User: The target is a CpXC domain-containing protein from Bacillota.

Target sequence: MKERMIPVTCPHCGHVFEIKRDTVVIAQMDRVARSRLDDGSYFMHQCQNCKSMFYLYYPFLYRDPKKKFNLVLTEQKSIDNLCEDEQVVLCHSVSQFLLAFKIYDQCLNPKMVLVKKKQLEKKLNRSVKFDYFDMKNHCLWFEDIAVSLTEKECKEILIL

Starting binder: MDLFDEPLSDPNLSEEQKFDYRVARRLYRAMLGLPVDGPYFNSYVSWSRYKRAIATGDKSLLQ

The predicted pose of the binder on its target:
């Protein structure tokens, strides 16, 4: 798959430059990209002028045909569902995209994860990042914080 | 030239892999607000032209 030139303006110093990025990744065909999506580094970029780190935002598609989901980073408000037997998830920020990746790559019920996330954020009065479902310990990890799940919730959170 | 021309013409890819690229192509076009089927999409359209096309509704900027 050919890379595209993406025009970028550094949000910290205003330096304008172009960078080559893949705009489409298919899971089984790019293991490095998948690894960087999982650890949150895929969209991170260091400005060549001021050395500040920031997220690159551009139209981007991640497709996993085995797990039957498609994540779309886009400014479009809606798109027609072109995949009758697959999920198509619209994300409007890099943070939304990375969260969706964590949820769908682990085959988790997105409603359940988001409810737990919202409840925890309300308690802490700050945002937290979701990391993973710990099946052995019956919990969801948000950074260094474990949110316990009931036996029923552990059965329902996997959508395989 | 389309981003998907190379993989769709690759004789080493299976028909299942080519199907996956065809699905990806339609979704890619949809995320840019373009017709999902058809003969043309300029894969080198800049992000700036894309944003202007969306803001103005002028899809000719994406050709």
């Amino acid at each position: 798959m050919k890379e595209r030139m993406i025009p970028v303006t550094c949000p910290h110093c205003g330096h304008v430059f172009e960078i080559k990025r893949d705009t489409v990744v298919i899971a089984q065909m790019d293991r490095v990209a998948r690894s960087r999506l999982d650890d949150g580094s895929y969209f991170m970029h260091q400005c060549q002028n001021c050395k500040s780190m920031f997220y690159l935002y551009y139209p981007f598609l991640y497709r996993d045909p085995k797990k039957k989901f498609n994540l779309v980073l886009t400014e479009q408000k809606s798109i027609d569902n072109l995949c009758e037997d697959e999920q198509v998830v619209l994300c409007h920020s890099v943070s939304q995209f990375l969260l969706a990746f964590k949820i769908y790559d682990q085959c988790l019920n997105p409603k359940m994860v988001l409810v737990k996330k919202k409840q925890l954020e309300k308690k802490l009065n700050r945002s937290v990042k979701f990391d993973y479902f710990d099946m052995k310990n019956h919990c969801l990890w948000f950074e260094d914080i474990a949110v316990s799940l009931t036996e029923k919730e552990c059965k329902e959170i996997l959508i395989l | 030239m389309d981003l998907f021309d190379e993989p769709l013409s690759d004789p080493n890819l299976s028909e299942e892999q080519k199907f996956d690229y065809r699905v990806a192509r339609r979704l890619y076009r949809a995320m840019l607000g373009l017709p999902v089927d058809g003969p043309y999409f300029n894969s080198y359209v800049s992000w700036s032209r894309y944003k202007r096309a969306i803001a103005t509704g002028d899809k000719s900027l994406l050709q």

Advisor: However plausible they seem, all the structures and binding effects here are predictions, not measurements.

User: What happens in round one, with the binder's leucine 32 to arginine, serine 43 to arginine and tyrosine 50 to phenylalanine?

Advisor: Predicted affinity is lower, so the starting binder remains the template, the best design so far. Its Leu32 and Tyr50 lie against target Pro59, while Ser43 has no steady partner. Arginine may suit that nonpolar spot poorly, but the variant cannot be placed reliably.

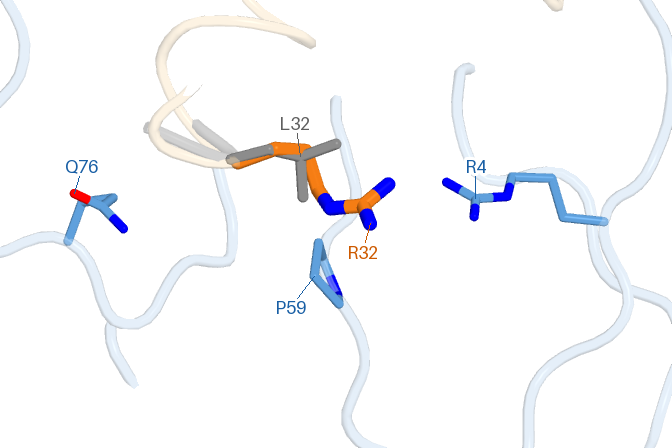
Leucine 32 to arginine near target Arg4, Pro59 and Gln76, with the old side chain gray, the new orange and target residues blue. Each close-up shows one of several predicted models, with close polar atoms joined by dashes; the text follows the consensus of the predictions, so the two can differ.

User: And methionine 1 to tyrosine, tryptophan 47 to tyrosine and tyrosine 50 to lysine?

Advisor: These are predicted to be neutral, and the template stays. Binder position 50 lets go of target Pro59 while the new Tyr47 takes it up, perhaps an even trade. Binder position 1 stays unengaged.

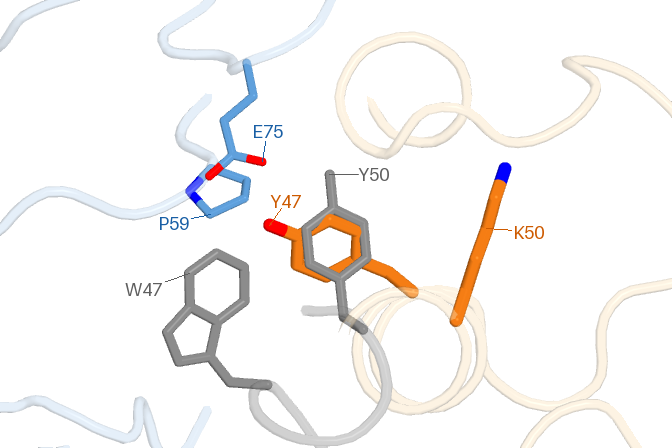
Tryptophan 47 to tyrosine and tyrosine 50 to lysine near target Pro59 and Glu75, with the old binder laid onto the new pose.

User: What about leucine 27 to arginine alone?

Advisor: The edit is predicted to be severely damaging and is dropped. Leu27, in the binder's second helix, nestles among target Leu61, Asn70, Leu82, Cys83 and Val88. No dependable pose emerges with arginine, probably because this largely oily patch accommodates a long, charged side chain badly.

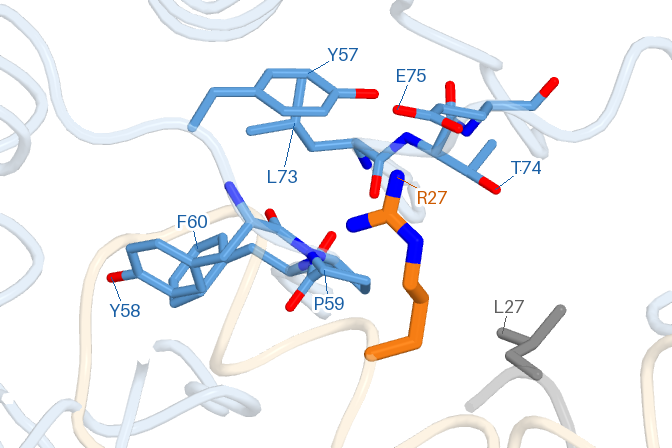
Leucine 27 to arginine, laid onto the earlier pose, near target Tyr57 to Phe60 and Leu73 to Glu75.

User: Next come glutamate 6 to histidine, valine 23 to proline and leucine 27 to isoleucine.

Advisor: The variant is far inferior by the score, with no trustworthy pose, and is discarded. Binder Glu6 only grazes target Met1 and Lys2, but Val23 rests on target Arg63. Proline could disrupt the second helix, and isoleucine may fit Leu27's patch poorly; their effects cannot be separated.

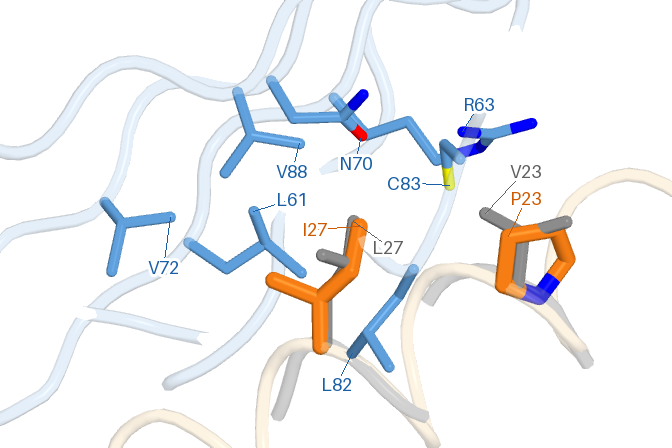
Leucine 27 to isoleucine and valine 23 to proline near target Leu61, Arg63, Asn70 and Leu82.

User: How do glutamate 6 to arginine, arginine 26 to glutamine and tyrosine 28 to leucine fare?

Advisor: The predicted effect is strongly negative, leaving the template unchanged and the variant's placement uncertain. Binder Glu6 and Arg26 hardly reach the target, whereas Tyr28 hydrogen-bonds to target Arg4 and leans on Val24. Leucine cannot make that side-chain bond, a plausible cause.

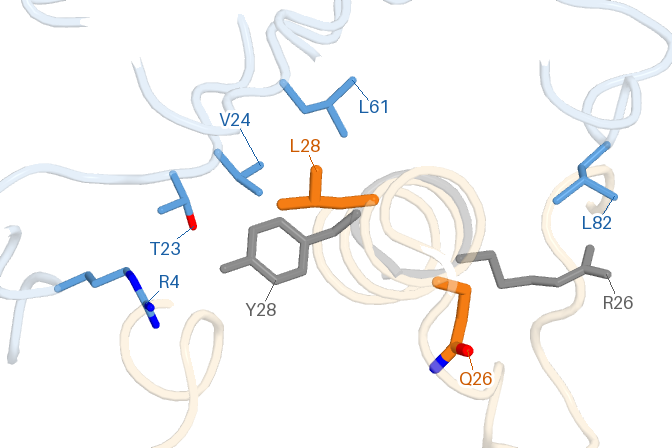
Tyrosine 28 to leucine and arginine 26 to glutamine near target Arg4, Thr23, Val24 and Leu82.

User: What about tyrosine 44 to phenylalanine, serine 46 to aspartate and lysine 51 to glutamate?

Advisor: Together they are predicted to be beneficial and become the template. None of these positions had a steady partner before. The pose shifts: Phe44 settles against target Ser78, Val88 and Leu90, Asp46 hydrogen-bonds to target His92, and Glu51 brushes target Gln96. Binder Tyr28 also gains a bond to target Thr23. Engaging more surface probably helps, though no single edit can take credit.

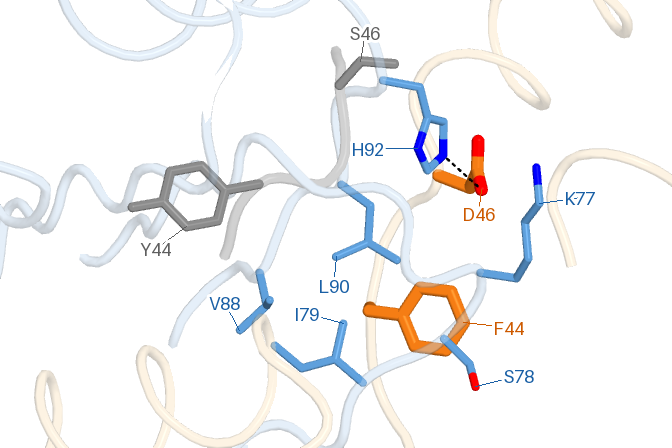
Tyrosine 44 to phenylalanine and serine 46 to aspartate near target Ser78, Val88, Leu90 and His92, with the old binder laid onto the new pose.

User: Then leucine 3 to glutamine, phenylalanine 4 to leucine and leucine 32 to phenylalanine?

Advisor: Predicted affinity is much lower, so none is kept. In the template, Leu3 touches target Lys2 and Arg4, Phe4 covers target Met1 and Val24, and Leu32 meets target Pro59. Less nonpolar cover from the first helix, or crowding at 32, could be responsible, but the modelled pose is too uncertain to tell.

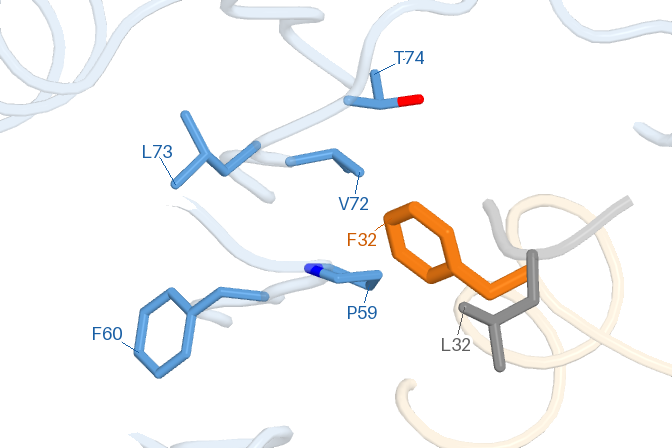
Leucine 32 to phenylalanine near target Pro59, Phe60 and Val72 to Thr74.

User: What does glycine 33 to threonine do?

Advisor: It is predicted to be deleterious and is dropped. Either residue just skims target Gln76, but nearby binder Met31 loses its contact with target Leu61 and its backbone hydrogen bond to Thr74. Glycine may permit a turn after the second helix that branched threonine resists.

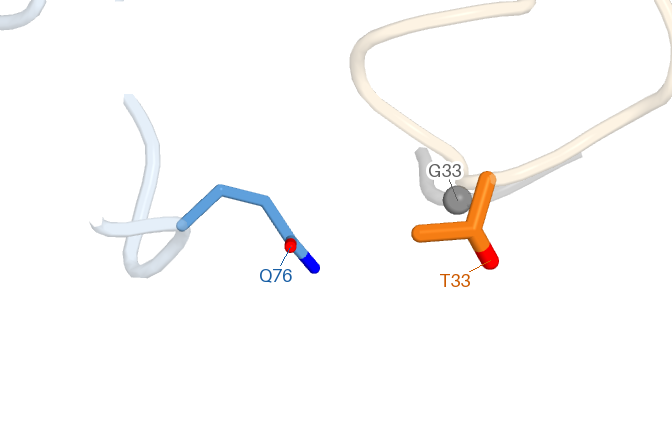
Glycine 33 to threonine beside target Gln76.

User: And leucine 3 to valine, glutamate 6 to aspartate and tyrosine 28 to glutamine?

Advisor: This set is inferior by the score, and the template stands. Val3 scarcely reaches target Arg4, and Asp6 has no steady partner. Gln28 keeps the hydrogen bond to target Thr23 and the contact with Val24, but loses the bond to Arg4. The smaller side chains seem to fall short.

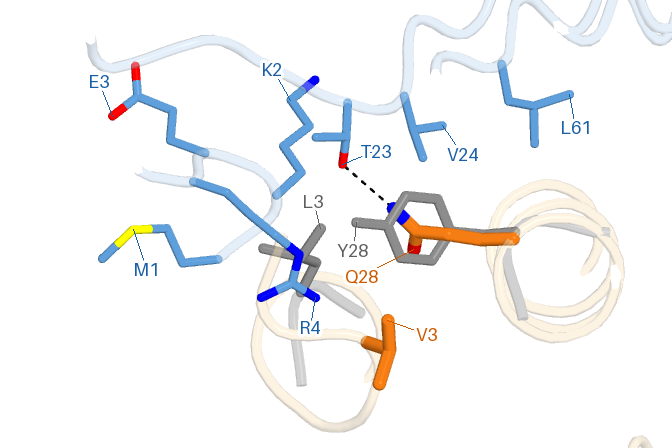
Tyrosine 28 to glutamine and leucine 3 to valine near target Lys2, Arg4, Thr23 and Val24.

User: How about tryptophan 47 to tyrosine on its own?

Advisor: The predicted effect is negative, so tryptophan stays. In the current template, Trp47 of the third helix fills a pocket formed by target Val89, Cys91, Gln96, Leu99, Ala100, Ile103, Pro110 and Leu114, and bonds backbone to backbone with Leu90. With tyrosine, the pose shifts and all these contacts vanish. Its hydroxyl may suit the mostly nonpolar pocket poorly. In round two, tryptophan had no such pocket to lose.

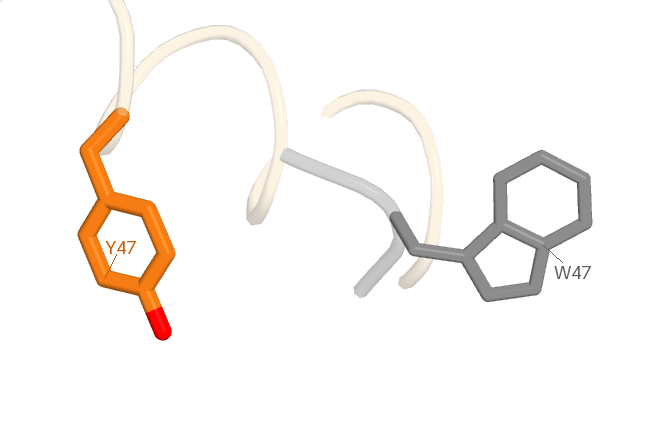
Tryptophan 47 to tyrosine, with the old binder laid onto the new pose and no target residue close enough to draw.

User: What of phenylalanine 44 to tyrosine, serine 48 to aspartate and tyrosine 50 to leucine?

Advisor: They are predicted to be tolerated, without a gain that would replace the template. Tyr44 keeps phenylalanine's target partners, Asp48 preserves serine's hydrogen bond to target Gln96 and adds contact with His92, and Leu50 covers target Pro110 and Leu114 as tyrosine does. Each seems an adequate stand-in.

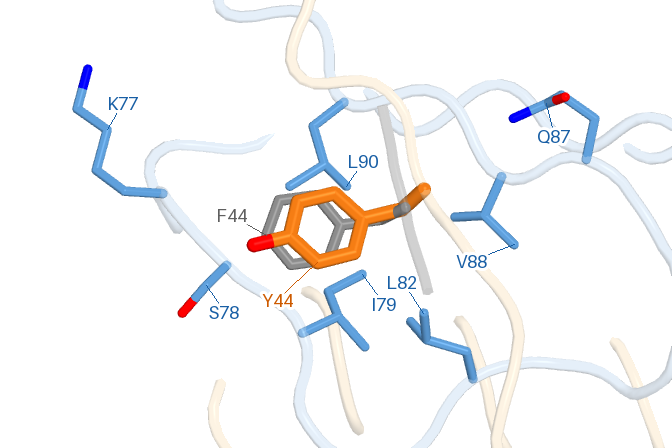
Phenylalanine 44 to tyrosine near target Ser78, Val88 and Leu90.

User: Next are proline 7 to phenylalanine, aspartate 20 to asparagine and phenylalanine 41 to serine.

Advisor: Predicted affinity falls, and the edits are set aside. Phe7 newly touches target Met1 and Lys2, while Asn20 trades a salt bridge with target Arg63 for a hydrogen bond. Ser41 retains the backbone bond to target Asn81 but loses the ring's packing against Asn81, Leu82 and Glu84, which may be the main cost.

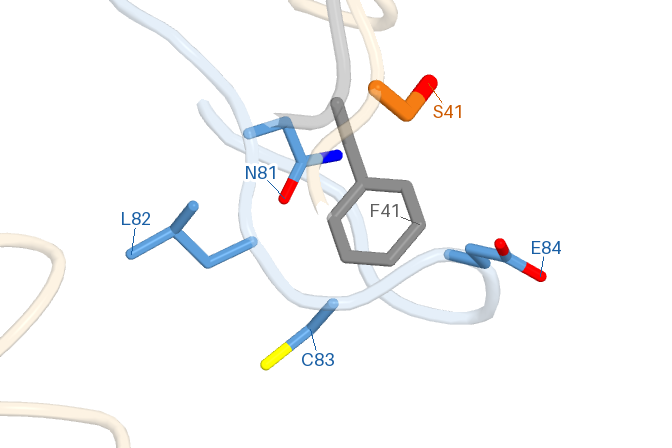
Phenylalanine 41 to serine beside target Asn81 to Glu84.

User: And tyrosine 28 to lysine, phenylalanine 41 to tyrosine and serine 43 to valine?

Advisor: The combination is predicted to be highly deleterious and is not kept. In the template, Phe41 and Ser43 both bond through their backbones to target Asn81. Lys28 would replace a ring with positive charge near target Arg4, a possible repulsion, but no credible pose is available to check.

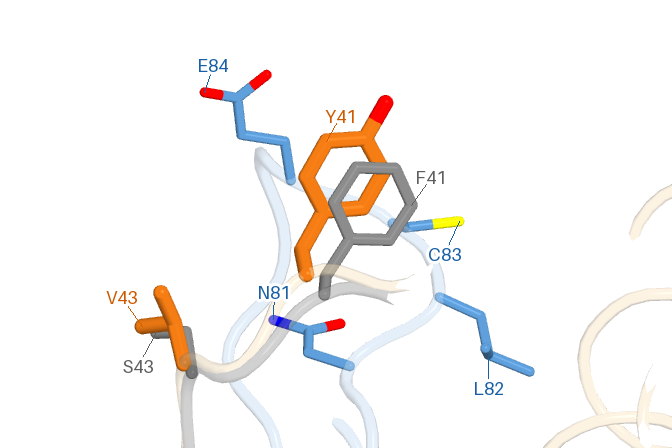
Phenylalanine 41 to tyrosine and serine 43 to valine beside target Asn81 to Glu84.

User: What happens with leucine 3 to arginine, leucine 27 to glutamine and methionine 31 to arginine?

Advisor: The predicted effect is sharply negative; the pose is unresolved and the template holds. Binder Met31 normally lies against target Pro59, Phe60, Leu61 and Val72. Polar replacements here and at Leu27 probably spoil the hydrophobic fit, and Arg3 could be repelled by target Lys2 and Arg4.

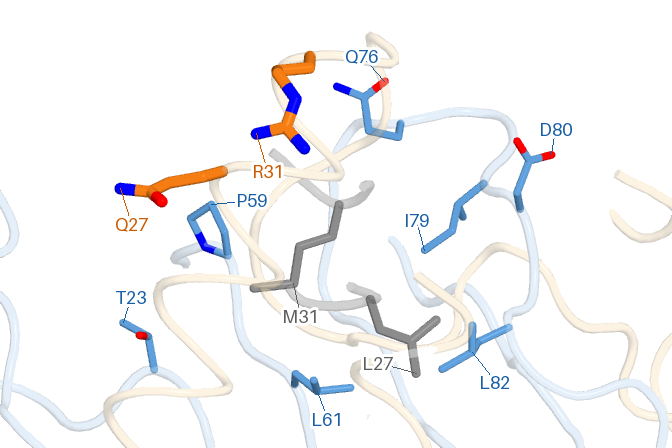
Methionine 31 to arginine and leucine 27 to glutamine, laid onto the earlier pose, near target Pro59, Leu61, Ile79 and Leu82.

User: What about aspartate 37 to glycine?

Advisor: This edit is predicted to be advantageous and joins the template. Neither residue steadily touches the target, so contacts do not explain the gain. Glycine might let the binder's loop bend more comfortably.

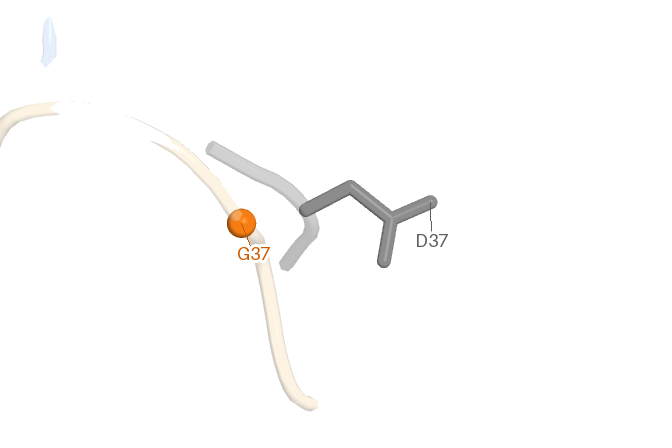
Aspartate 37 to glycine, with no target residue close enough to draw.

User: Then leucine 3 to methionine, aspartate 20 to asparagine and leucine 32 to asparagine?

Advisor: The result is superior by the score and becomes the template. Met3 leaves target Lys2, keeps Arg4 and reaches Met1 and Val24. Asn20 replaces the salt bridge to target Arg63 with hydrogen bonds, one involving backbone, and Asn32 only grazes target Pro59 and Gln76. Flexible methionine may help, but since Asn20 also appeared in an inferior variant, credit remains unclear.

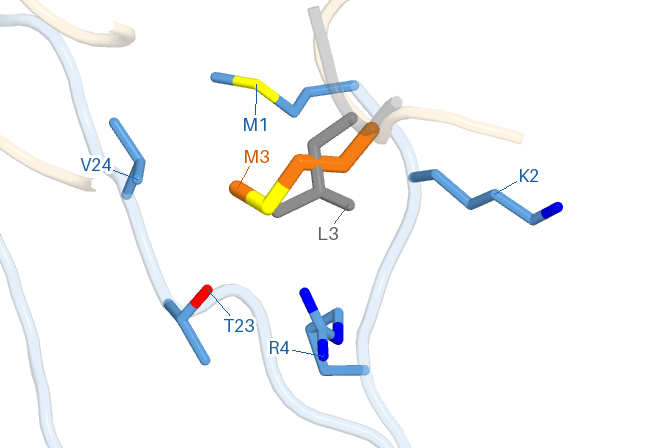
Leucine 3 to methionine near target Met1, Arg4 and Val24.

User: How do arginine 26 to leucine, methionine 31 to phenylalanine and tryptophan 47 to isoleucine compare?

Advisor: They are predicted to be neutral overall, so the template stays. The pose shifts, and Ile47 keeps only target Val89, Gln96, Ala100 and the Leu90 backbone bond. Meanwhile, Leu26 adds target Val72 and Ile79 to Leu82, and Phe31 moves toward target Arg4, Ile6, Thr23 and Tyr58 while retaining Pro59. These gains may offset the emptier pocket.

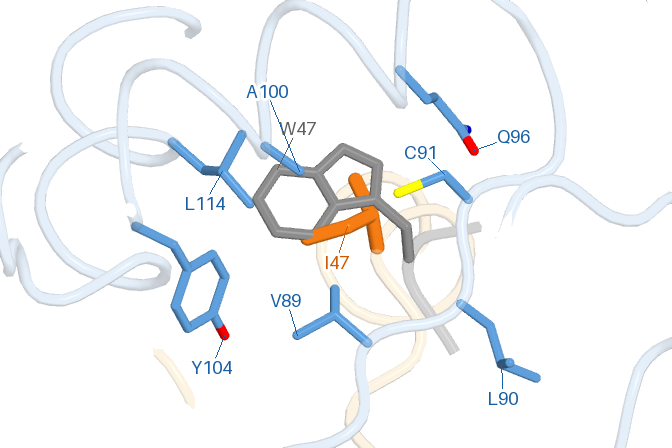
Tryptophan 47 to isoleucine near target Val89, Leu90, Gln96 and Ala100.

User: And methionine 1 to glutamine, phenylalanine 4 to tryptophan and isoleucine 54 to alanine?

Advisor: Predicted affinity is higher, and all three enter the template. Gln1 has no steady partner, Trp4 covers target Met1 and Val24 as phenylalanine did, and Ala54 keeps target Leu114 and Val115 while losing Lys118. Binder Leu62 regains contact with target Lys111. These small changes do not clearly explain the improvement.

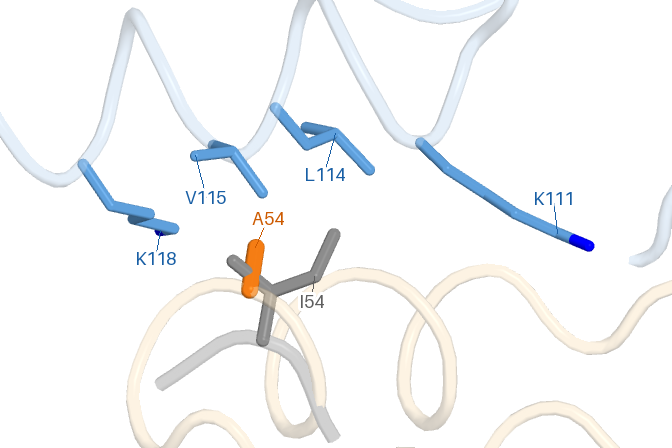
Isoleucine 54 to alanine near target Lys111, Leu114, Val115 and Lys118.

User: Which design is best overall, and what does this target want?

Advisor: That latest template is best, far superior to the start by the score and with a confidently modelled interface: QDMWDEPLSDPNLSEEQKFNYRVARRLYRAMNGLPVGGPYFNSFVDWSRYERAAATGDKSLLQ

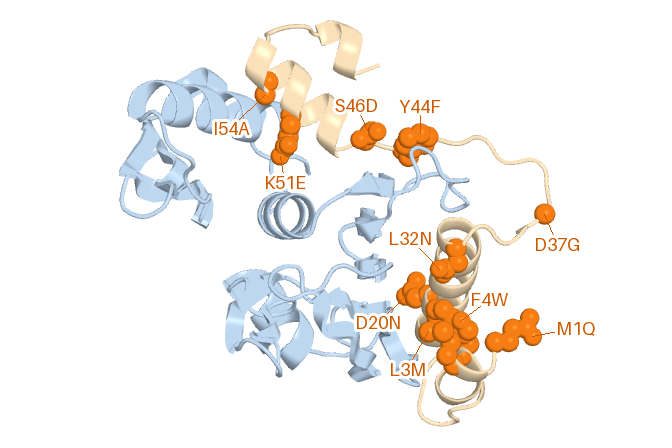
The whole final complex, with the target pale blue, the binder pale orange and side chains that differ from the start as orange spheres.

The predictions favor nonpolar anchors in two regions. In the binder's second helix, Leu27 meets target Leu61 and Asn70, and Met31 meets target Pro59, Phe60 and Val72. Farther along, Trp47 fills the pocket around target Ala100 and Ile103, supported by an aromatic ring at binder 44 against target Val88 and Leu90, and by backbone bonds from binder Val45 to those same strand residues.

Around these, they favor aromatics at binder 4 and 21 over target Met1, binder Tyr28 against target Thr23 and Val24, and hydrogen-bonding groups at binder 20, 46 and 48 for target Arg63, His92 and Gln96. Glycine suits binder loop positions 33 and 37.

The clearest things to avoid, according to single-edit predictions, are arginine at binder 27, threonine at 33 and tyrosine at 47 once the pocket is engaged. Combined edits also caution against proline at 23, arginine at 31 and replacing Tyr28 or Phe41.